User: The target is dihydrofolate reductase from Alphaproteobacteria: MPLFRAYMAVSADGYIARTDGSVDWLHDYDPVDFGYNDFYAGLGHIVMGRASYEQARGFGPDWHYAGKPCTVVTSQALSDLPAGVRTHPADFAALAQDLRQTTQGDVWLFGGAQLWAGFLSAGAVDRFELYVIPTLLGQGMPLLPKSQDVRLALHESETLTRGVMKLVYNVV

The starting nanobody, numbered sequentially: EVQLVESGGGLVQAGGSLRLSCAASGSIKGVMSEGWYRQAPGKQRVVVASIILGVIKIYSNSVKGRFTISRDNAKNTVYLQMNSLKPEDTAVYYCWLAPAGEPPYWGQGTQVTVSS

Predicted structure:
């Protein structure tokens, strides 16, 4: 069965970005190995919200995720989609059911917060893989929007270089 | 008004190493992504390596295990360490950088030639 996985860096005080969306605070941690290559190699599908898709289109001259099927959750018609990219309405239960039946490998719930909240409400987030950065931002974009409590069980933890902590939680 | 200046290219024997540098000048408000492309004679420009959001490093299959991309934030410089070079790595190497909310910038290119 595919696992539906979130994968993100987070400040020690719980933020994923500054209030303006900037991630400049991550640049000093360039030497740290966040395990991206192994994480990415295990994926069979990527799911993005509309805003995250637009951000990802700007990551470089080419679409960086061309080797993986990708679903963008939106009600709007999008033009000029890269090869392997499709849209799906915000019926998270239906999308999760489809992907659990058809995906070889894991599903990356890329973001953002509305996407994660939608999949959480549908009971369709299996794992949070967090890289806790030893920085206090004081304010920023929180890991999740206001929502109900979600219980986690620790699956794995590891101390990385430069004081970064890898924490892998299963959603219970 | 961001300018990207590549350096470190040159002629090297197969099996050797080179380190390319891409220094950015001007005011940059936040780097969303950056990386290296290369263009071999008579071929299309193709991606070599990228850094996404400061921490995600992506490599083309032809260079995995041999090339390493890194960033020195204090110097505003991106590096490409190229080890175990092969003649097929011969190309002009271009750096690029995409700041938040702006189109990407490109460097002018630096030649890398790997002899047999």
């Amino acid at each position: 069965m595919p696992l539906f996985r979130a994968y993100m860096a987070v400040s020690a005080d719980g933020y994923i970005a500054r209030t303006d969306g900037s991630v400049d605070w991550l640049h000093d941690y360039d030497p740290v190995d966040f395990g991206y290559n192994d994480f990415y190699a295990g994926l069979g599908h990527i799911v993005m919200g509309r805003a995250s898709y637009e951000q990802a289109r700007g990551f470089g001259p080419d679409w960086h995720y061309a080797g993986k099927p990708c679903t963008v959750v939106t009600s709007q018609a999008l033009s000029d989609l890269p090869a392997g990219v499709r849209t799906h309405p915000a019926d998270f239960a239906a999308l999760a059911q489809d992907l659990r039946q058809t995906t070889q490998g894991d599903v990356w719930l890329f973001g953002g917060a509305q996407l994660w909240a939608g999949f959480l409400s549908a009971g369709a987030v299996d794992r949070f893989e967090l890289y806790v950065i030893p920085t206090l931002l004081g304010q920023g974009m929180p890991l999740l929007p206001k929502s109900q409590d979600v219980r986690l069980a620790l699956h794995e933890s590891e101390t990385l270089t430069r004081g970064v902590m890898k924490l892998v939680y299963n959603v219970v | 008004e961001v300018q990207l200046v590549e350096s470190g290219g040159g002629l090297v024997q197969a099996g050797g190493s080179l380190r390319l540098s891409c220094a950015a000048s001007g005011s940059i408000k936040g780097v969303m992504s950056e990386g290296w492309y290369r263009q071999a004679p008579g071929k299309q420009r193709v991606v070599v390596a990228s850094i996404i959001l400061g921490v995600i490093k992506i490599y083309s299959n032809s260079v995995k295990g041999r090339f390493t991309i890194s960033r020195d934030n204090a110097k505003n410089t991106v590096y490409l360490q190229m080890n175990s070079l092969k003649p097929e790595d011969t190309a002009v190497y271009y750096c690029w950088l995409a700041p938040a909310g702006e189109p990407p910038y490109w460097g002018q290119g630096t030649q890398v030639t790997v002899s047999s």

All structures and binding outcomes here are predicted rather than measured.

What do Ser33→Ile and Ile52→Lys do to the binder? Both original residues touch target Phe59; Ser33 also hydrogen-bonds to its backbone, and Ile52 reaches target His64.

Reply: Predicted affinity decreases sharply, and no reliable complex emerges. Losing the hydroxyl while placing a charge against aromatic rings may be responsible.

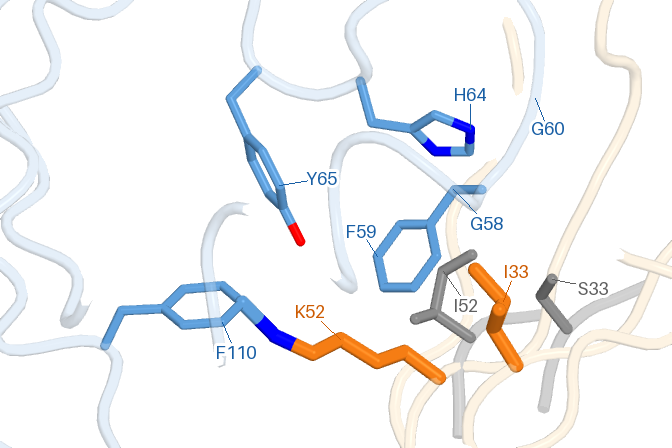
Ile52→Lys and Ser33→Ile near target Phe59 and His64, with old side chains gray, new ones orange and target residues blue. In every panel, a dashed line is a polar contact in that particular model; the text goes by what most predictions agree on, which may be fewer bonds.

User: What about Leu53→Tyr, Lys57→Ser and Trp96→Met? On the target, Leu53 touches Val23 and Phe59, Lys57 salt-bridges Asp30, and Trp96 covers Phe59 through Pro61.

Reply: This mutant scores far below the parent sequence, with its placement uncertain. Giving up both a charge pair and a broad aromatic surface is probably costly.

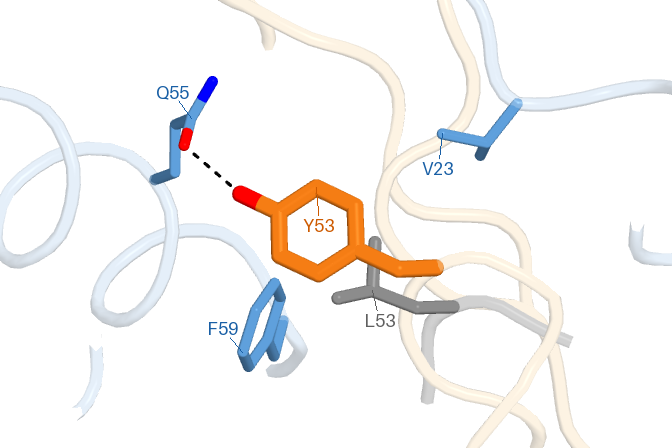
Leu53→Tyr beside target Val23, Gln55 and Phe59.

User: And Ile52→Leu, Leu53→Val and Val55→Asp? These CDR2 residues lie against target Phe59, His64, Val23 and, for Val55, Phe34.

Reply: It underperforms in silico and has no dependable pose. Aspartate beside target Phe34 is a plausible cause, since burying a carboxylate strips away its water.

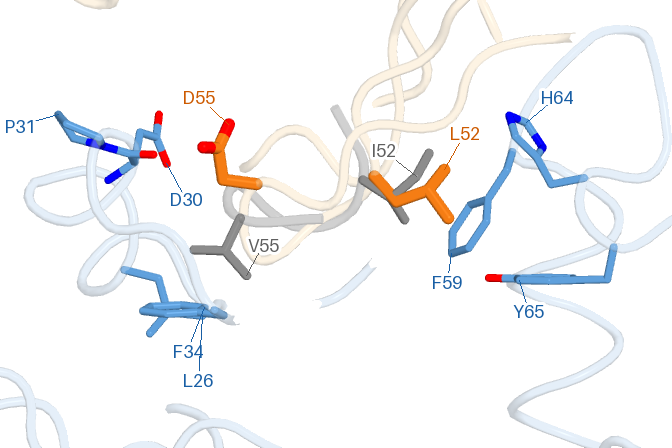
Ile52→Leu and Val55→Asp near target Phe34, Phe59 and His64.

User: How do Ile52→Met and Ile56→Lys fare? Ile52 meets target Phe59 and His64, and Ile56 meets target Tyr36.

Reply: They score level with the parent sequence, which stays. Met52 keeps both partners, while Lys56 lies along target Tyr7, Tyr36 and Trp108. Their flexible chains apparently stand in for isoleucine without adding an advantage.

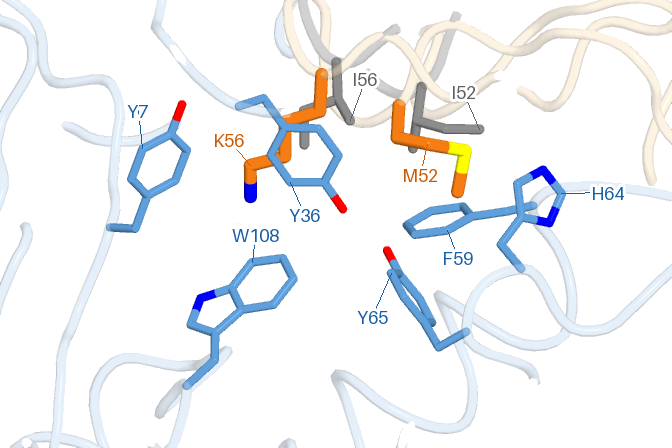
Ile52→Met and Ile56→Lys among target Tyr7, Tyr36, Phe59, His64 and Trp108.

User: What follows from Ser33→Leu, Leu53→Met and Trp96→Asp? All three original residues contact target Phe59.

Reply: The mutant comes out far behind in the prediction, without a trustworthy pose. Replacing tryptophan with a small acid probably weakens the packing around that ring, though the other substitutions may contribute.

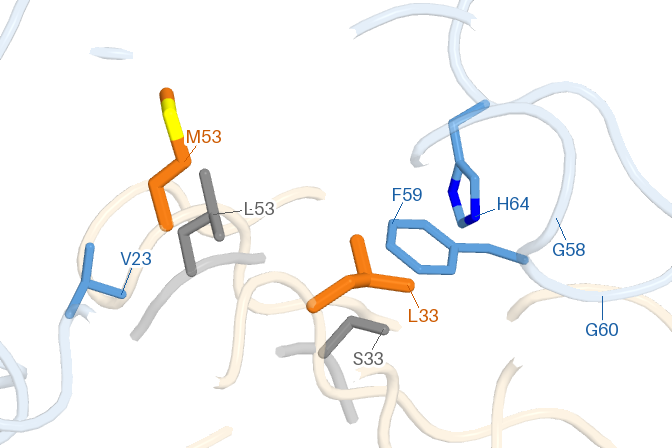
Leu53→Met and Ser33→Leu around target Val23 and Phe59.

User: Consider Ile58→Leu with Ala98→Thr. Binder Ile58 rests on target Tyr36 and His64, while Ala98 grazes target Gly58.

Reply: Predicted affinity decreases. The binder cannot be placed reliably, so contacts do not explain why these modest changes hurt.

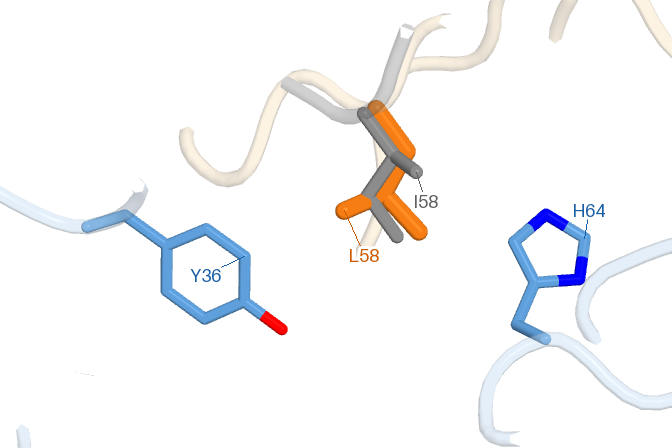
Ile58→Leu beside target Tyr36 and His64.

User: What about Ser50→Asn, Leu53→Val and Val55→Leu? On the target, Ser50 brushes His64, Leu53 touches Val23 and Phe59, and Val55 touches Phe34.

Reply: The prediction is essentially unchanged, and the parent sequence stays. Asn50 makes only glancing contact, Val53 loses target Val23, and Leu55 adds target Leu26. The lost and gained packing may cancel.

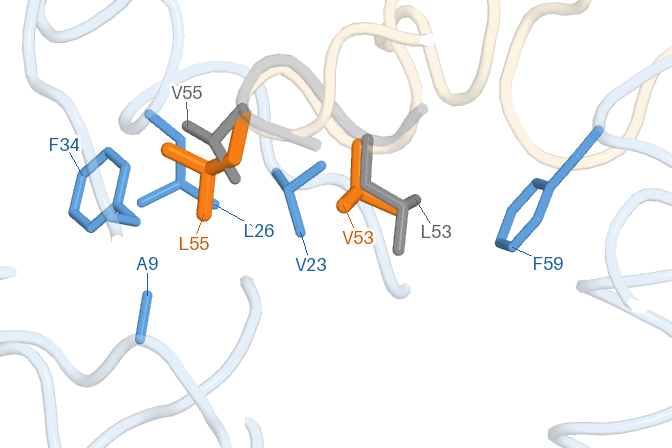
Val55→Leu and Leu53→Val near target Val23, Leu26, Phe34 and Phe59.

User: And Ser50→Tyr with Lys57→Tyr, replacing a light touch on target His64 and the salt bridge to target Asp30?

Reply: The pair is inferior by the score, and its pose is unresolved. Tyrosine cannot replace lysine's positive charge, which may account for the drop.

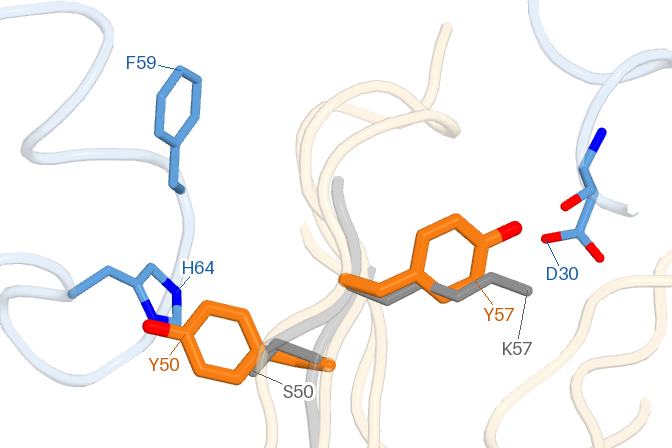
Lys57→Tyr and Ser50→Tyr, overlaid on the parent sequence's pose, near target Asp30, Phe59 and His64.

User: How about Ser33→Arg, Gly54→Asn and Ile56→Phe? On the target, Ser33 bonds to Phe59, Gly54 skims Leu26, His27 and Asp30, and Ile56 touches Tyr36.

Reply: This mutant underperforms heavily in silico, with no convincing complex. Enlarging three interface residues together may overcrowd the surface.

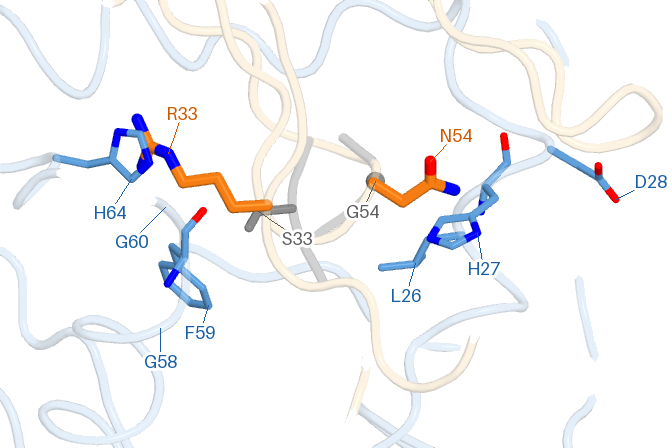
Ser33→Arg and Gly54→Asn, overlaid on the parent sequence's pose, near target Leu26, His27 and Phe59.

User: What of Gly54→Ser with Lys57→Tyr? The glycine lies close to target Leu26 and His27, and the lysine pairs with target Asp30.

Reply: It scores below the parent sequence and lacks a settled pose. Both mutants carrying Tyr57 lose ground, which suggests the salt bridge matters, although neither isolates it.

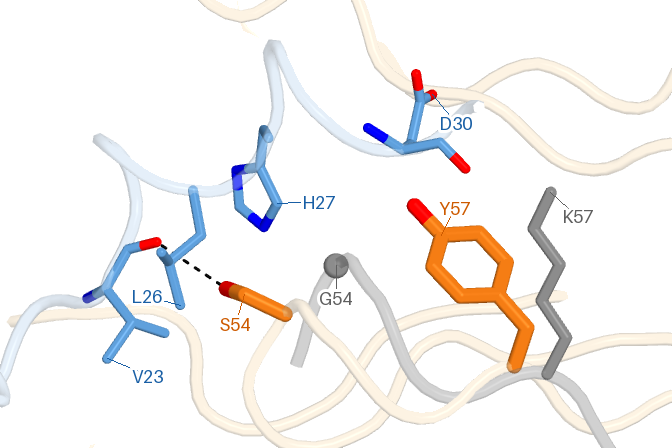
Gly54→Ser and Lys57→Tyr near target Leu26, His27 and Asp30.

User: And Ile52→Leu with Gly54→Ala? Ile52 contacts target Phe59 and His64, while Gly54 only skims target Leu26, His27 and Asp30.

Reply: Predicted affinity increases greatly, and this becomes the parent sequence. Leu52 keeps both partners, and Ala54 now nestles against target Leu26 and His27. Its methyl group may fill a small gap and stiffen the loop, but the two substitutions are not tested separately.

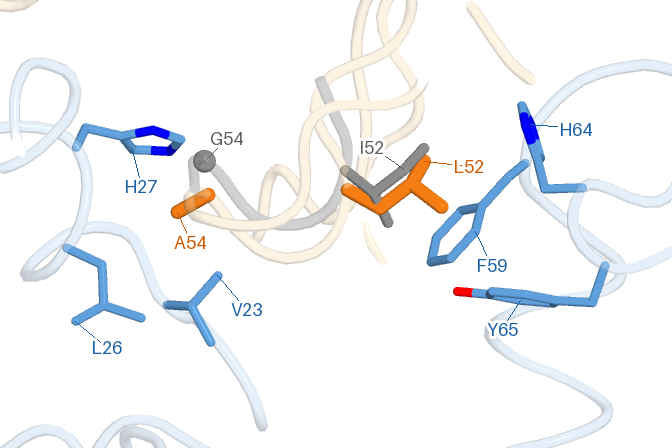
Ile52→Leu and Gly54→Ala with target Leu26, His27, Phe59 and His64.

User: What do Gly30→Asn and Val55→Ile do? Binder Gly30 hardly reaches target Ser22, and Val55 now touches target Leu26 and Phe34.

Reply: The mutant outperforms the parent sequence in silico, and both substitutions carry forward. Asn30 hydrogen-bonds to target Asp20 and Ser22, Ile55 keeps valine's partners, and binder Ile56 gains target Tyr7. An amide facing a polar loop and a fuller hydrophobic side chain could each help.

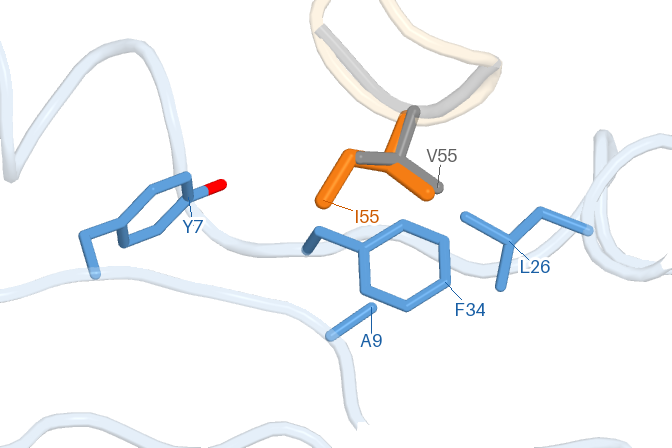
Val55→Ile among target Tyr7, Ala9, Leu26 and Phe34.

User: How about Ala100→Lys and Pro104→Asn in CDR3? Ala100 has no consistent partner, and Pro104 grazes target Gly58.

Reply: They tie with the parent sequence by the score and are not kept. Lys100 reaches target Asp20 and Gly21, while Asn104 touches only lightly. Elsewhere, binder Tyr37 gains a hydrogen bond to target Asp62, but Ser50 loses one to target His64 and some packing goes, so the changes may offset each other.

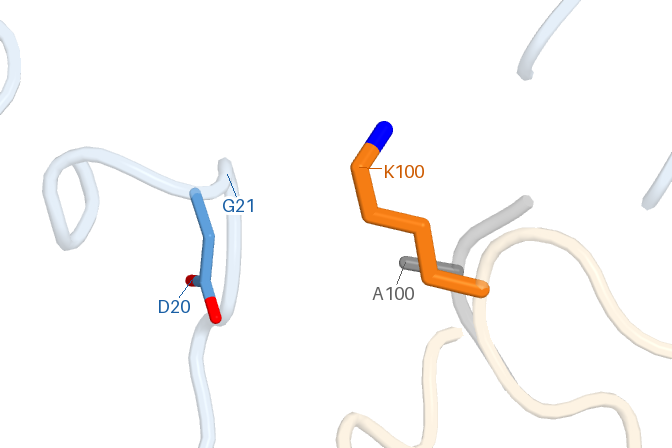
Ala100→Lys beside target Asp20 and Gly21.

User: What about Ser33→Lys and Ser50→Gly? These serines hydrogen-bond to the backbone of target Phe59 and to target His64, respectively.

Reply: Predicted affinity holds about steady, and the parent sequence stays. Lys33 bonds to the backbone of target Ala56 and Arg57 and leans on His64. Gly50 has no lasting contact, and binder Val31 loses target His27. The new bonds may compensate, with glycine perhaps making room for lysine.

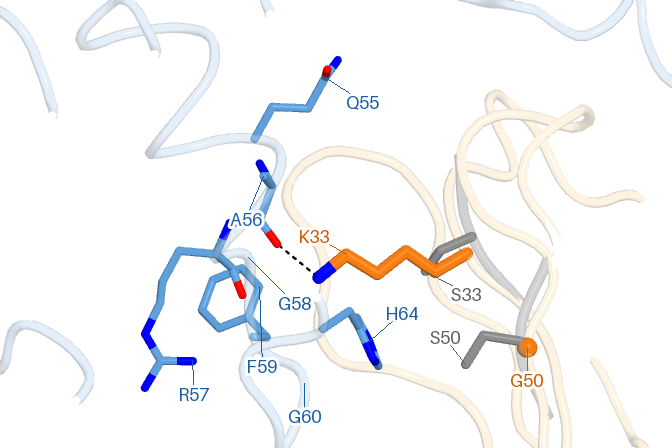
Ser33→Lys and Ser50→Gly near target Ala56, Arg57, Phe59 and His64.

User: And Ile51→Val, Ala54→Lys and Pro104→Ser? Ala54 sits against target Leu26 and His27; Ile51 and Pro104 brush target Asp30 and Gly58, respectively.

Reply: This mutant falls far behind in the prediction. Lys54 touches target Val23 and Leu26, while Val51 and Ser104 have no stable partners. Binder Val31 loses target His27, and Asn30 loses its bond to target Ser22, suggesting that the long lysine displaces CDR1.

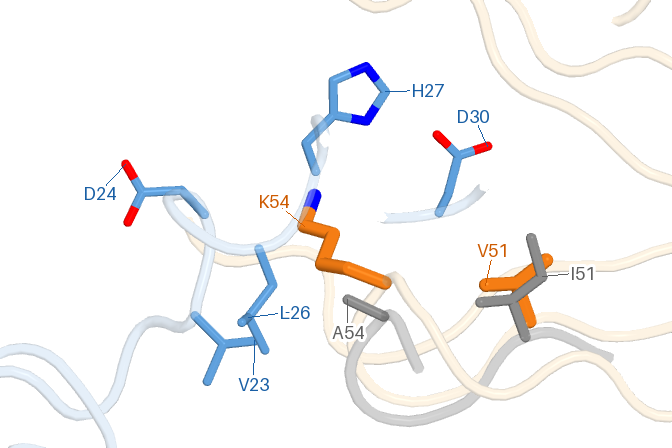
Ala54→Lys and Ile51→Val near target Val23, Leu26, His27 and Asp30.

User: What happens with Ser33→Asn and Lys57→Asn? Ser33 bonds to target Phe59, and Lys57 holds both the backbone and the carboxylate of target Asp30.

Reply: Predicted affinity decreases steeply. Asn33 still touches Phe59 but lacks the hydrogen bond, and Asn57 bonds to Asp30 without a salt bridge. A neutral amide seems a poor replacement for that charge, though bonds lost from binder Asn30 and Ser50 may also count.

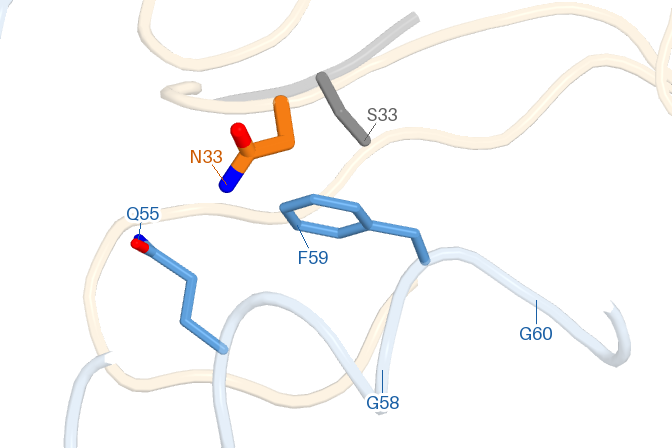
Ser33→Asn beside target Gly58, Phe59 and Gly60.

User: How do Ser33→Ala, Ala98→Ser and Pro104→Asn fare? Ser33 bonds to target Phe59, and the other two just reach target Gly58.

Reply: The mutant is superior by the score and becomes the parent sequence. Ala33 keeps touching Phe59 without the bond. Ser98 also meets that ring and bonds to the backbone of target Gly60, while Asn104 bonds to that of Gly58. Binder Met32 gains target Gly21, Ser22 and Phe59. These gains plausibly outweigh the losses, since glycines leave their backbone accessible to short polar side chains.

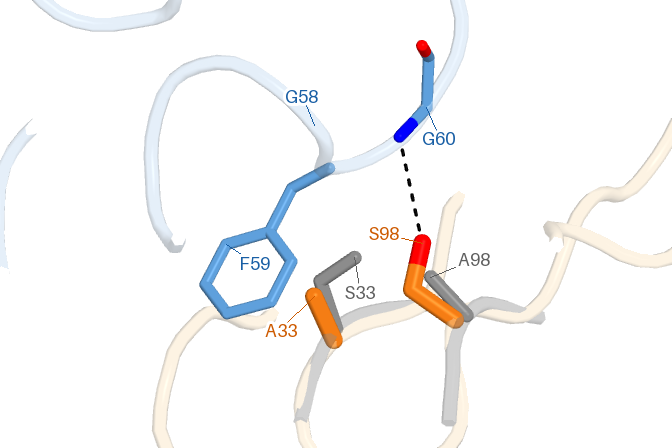
Ser33→Ala and Ala98→Ser along target Gly58, Phe59 and Gly60.

User: What about Met32→Tyr and Ala54→Ile? Met32 spans target Gly21 through Val23 and Phe59, and Ala54 touches target Leu26.

Reply: It scores far below the parent sequence. Tyr32 shifts to target Gln55, Gly58 and Phe59, and Ile54 spreads over target Val23, Asp24, Leu26 and His27. Binder Val31 loses His27, as it does with Lys54, so bulk at 54 may again dislodge CDR1, though the tyrosine could too.

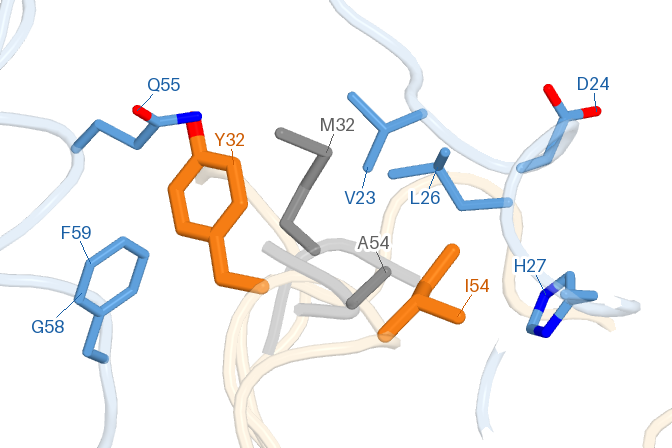
Met32→Tyr and Ala54→Ile near target Val23, Leu26, His27, Gln55 and Phe59.

User: Which design is best overall?

Reply: The one carrying Gly30→Asn, Ser33→Ala, Ile52→Leu, Gly54→Ala, Val55→Ile, Ala98→Ser and Pro104→Asn scores far above the start and has a confidently predicted interface: EVQLVESGGGLVQAGGSLRLSCAASGSIKNVMAEGWYRQAPGKQRVVVASILLAIIKIYSNSVKGRFTISRDNAKNTVYLQMNSLKPEDTAVYYCWLSPAGEPNYWGQGTQVTVSS

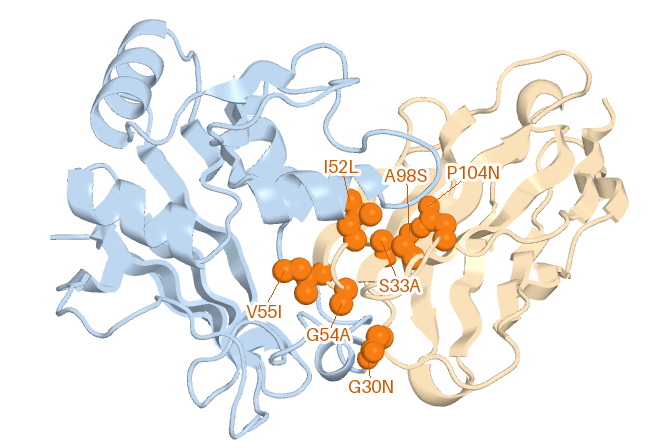
The final complex, with the target pale blue, the binder pale orange and the substituted side chains as orange spheres.

User: What does this target want from a binder?

Reply: The predictions favor hydrophobic packing around target Phe59, supplied by binder Met32, Ala33, Leu53 and Trp96. They also favor aliphatic CDR2 side chains against the target's other rings: Leu52 and Ile58 on His64, Ile55 on Tyr7 and Phe34, and Ile56 on Tyr36 and Trp108. The binder's framework contributes too, with Tyr37 and Trp106 on target Pro61 and Arg45 paired with target Asp62.

Around that core, they favor a positive Lys57 facing target Asp30, a backbone bond from Val31 to target His27, and short polar groups at binder positions 30, 98 and 104 for target Ser22, Gly60 and Gly58. Alanine appears to suit positions 33 and 54.

They disfavor replacing binder Lys57 or Trp96, putting a charge at 52 or 55, and going larger than alanine at 54. Bulk at 33 is risky, although lysine is tolerated alongside Gly50. Because every mutant combines substitutions, each of these preferences remains an inference.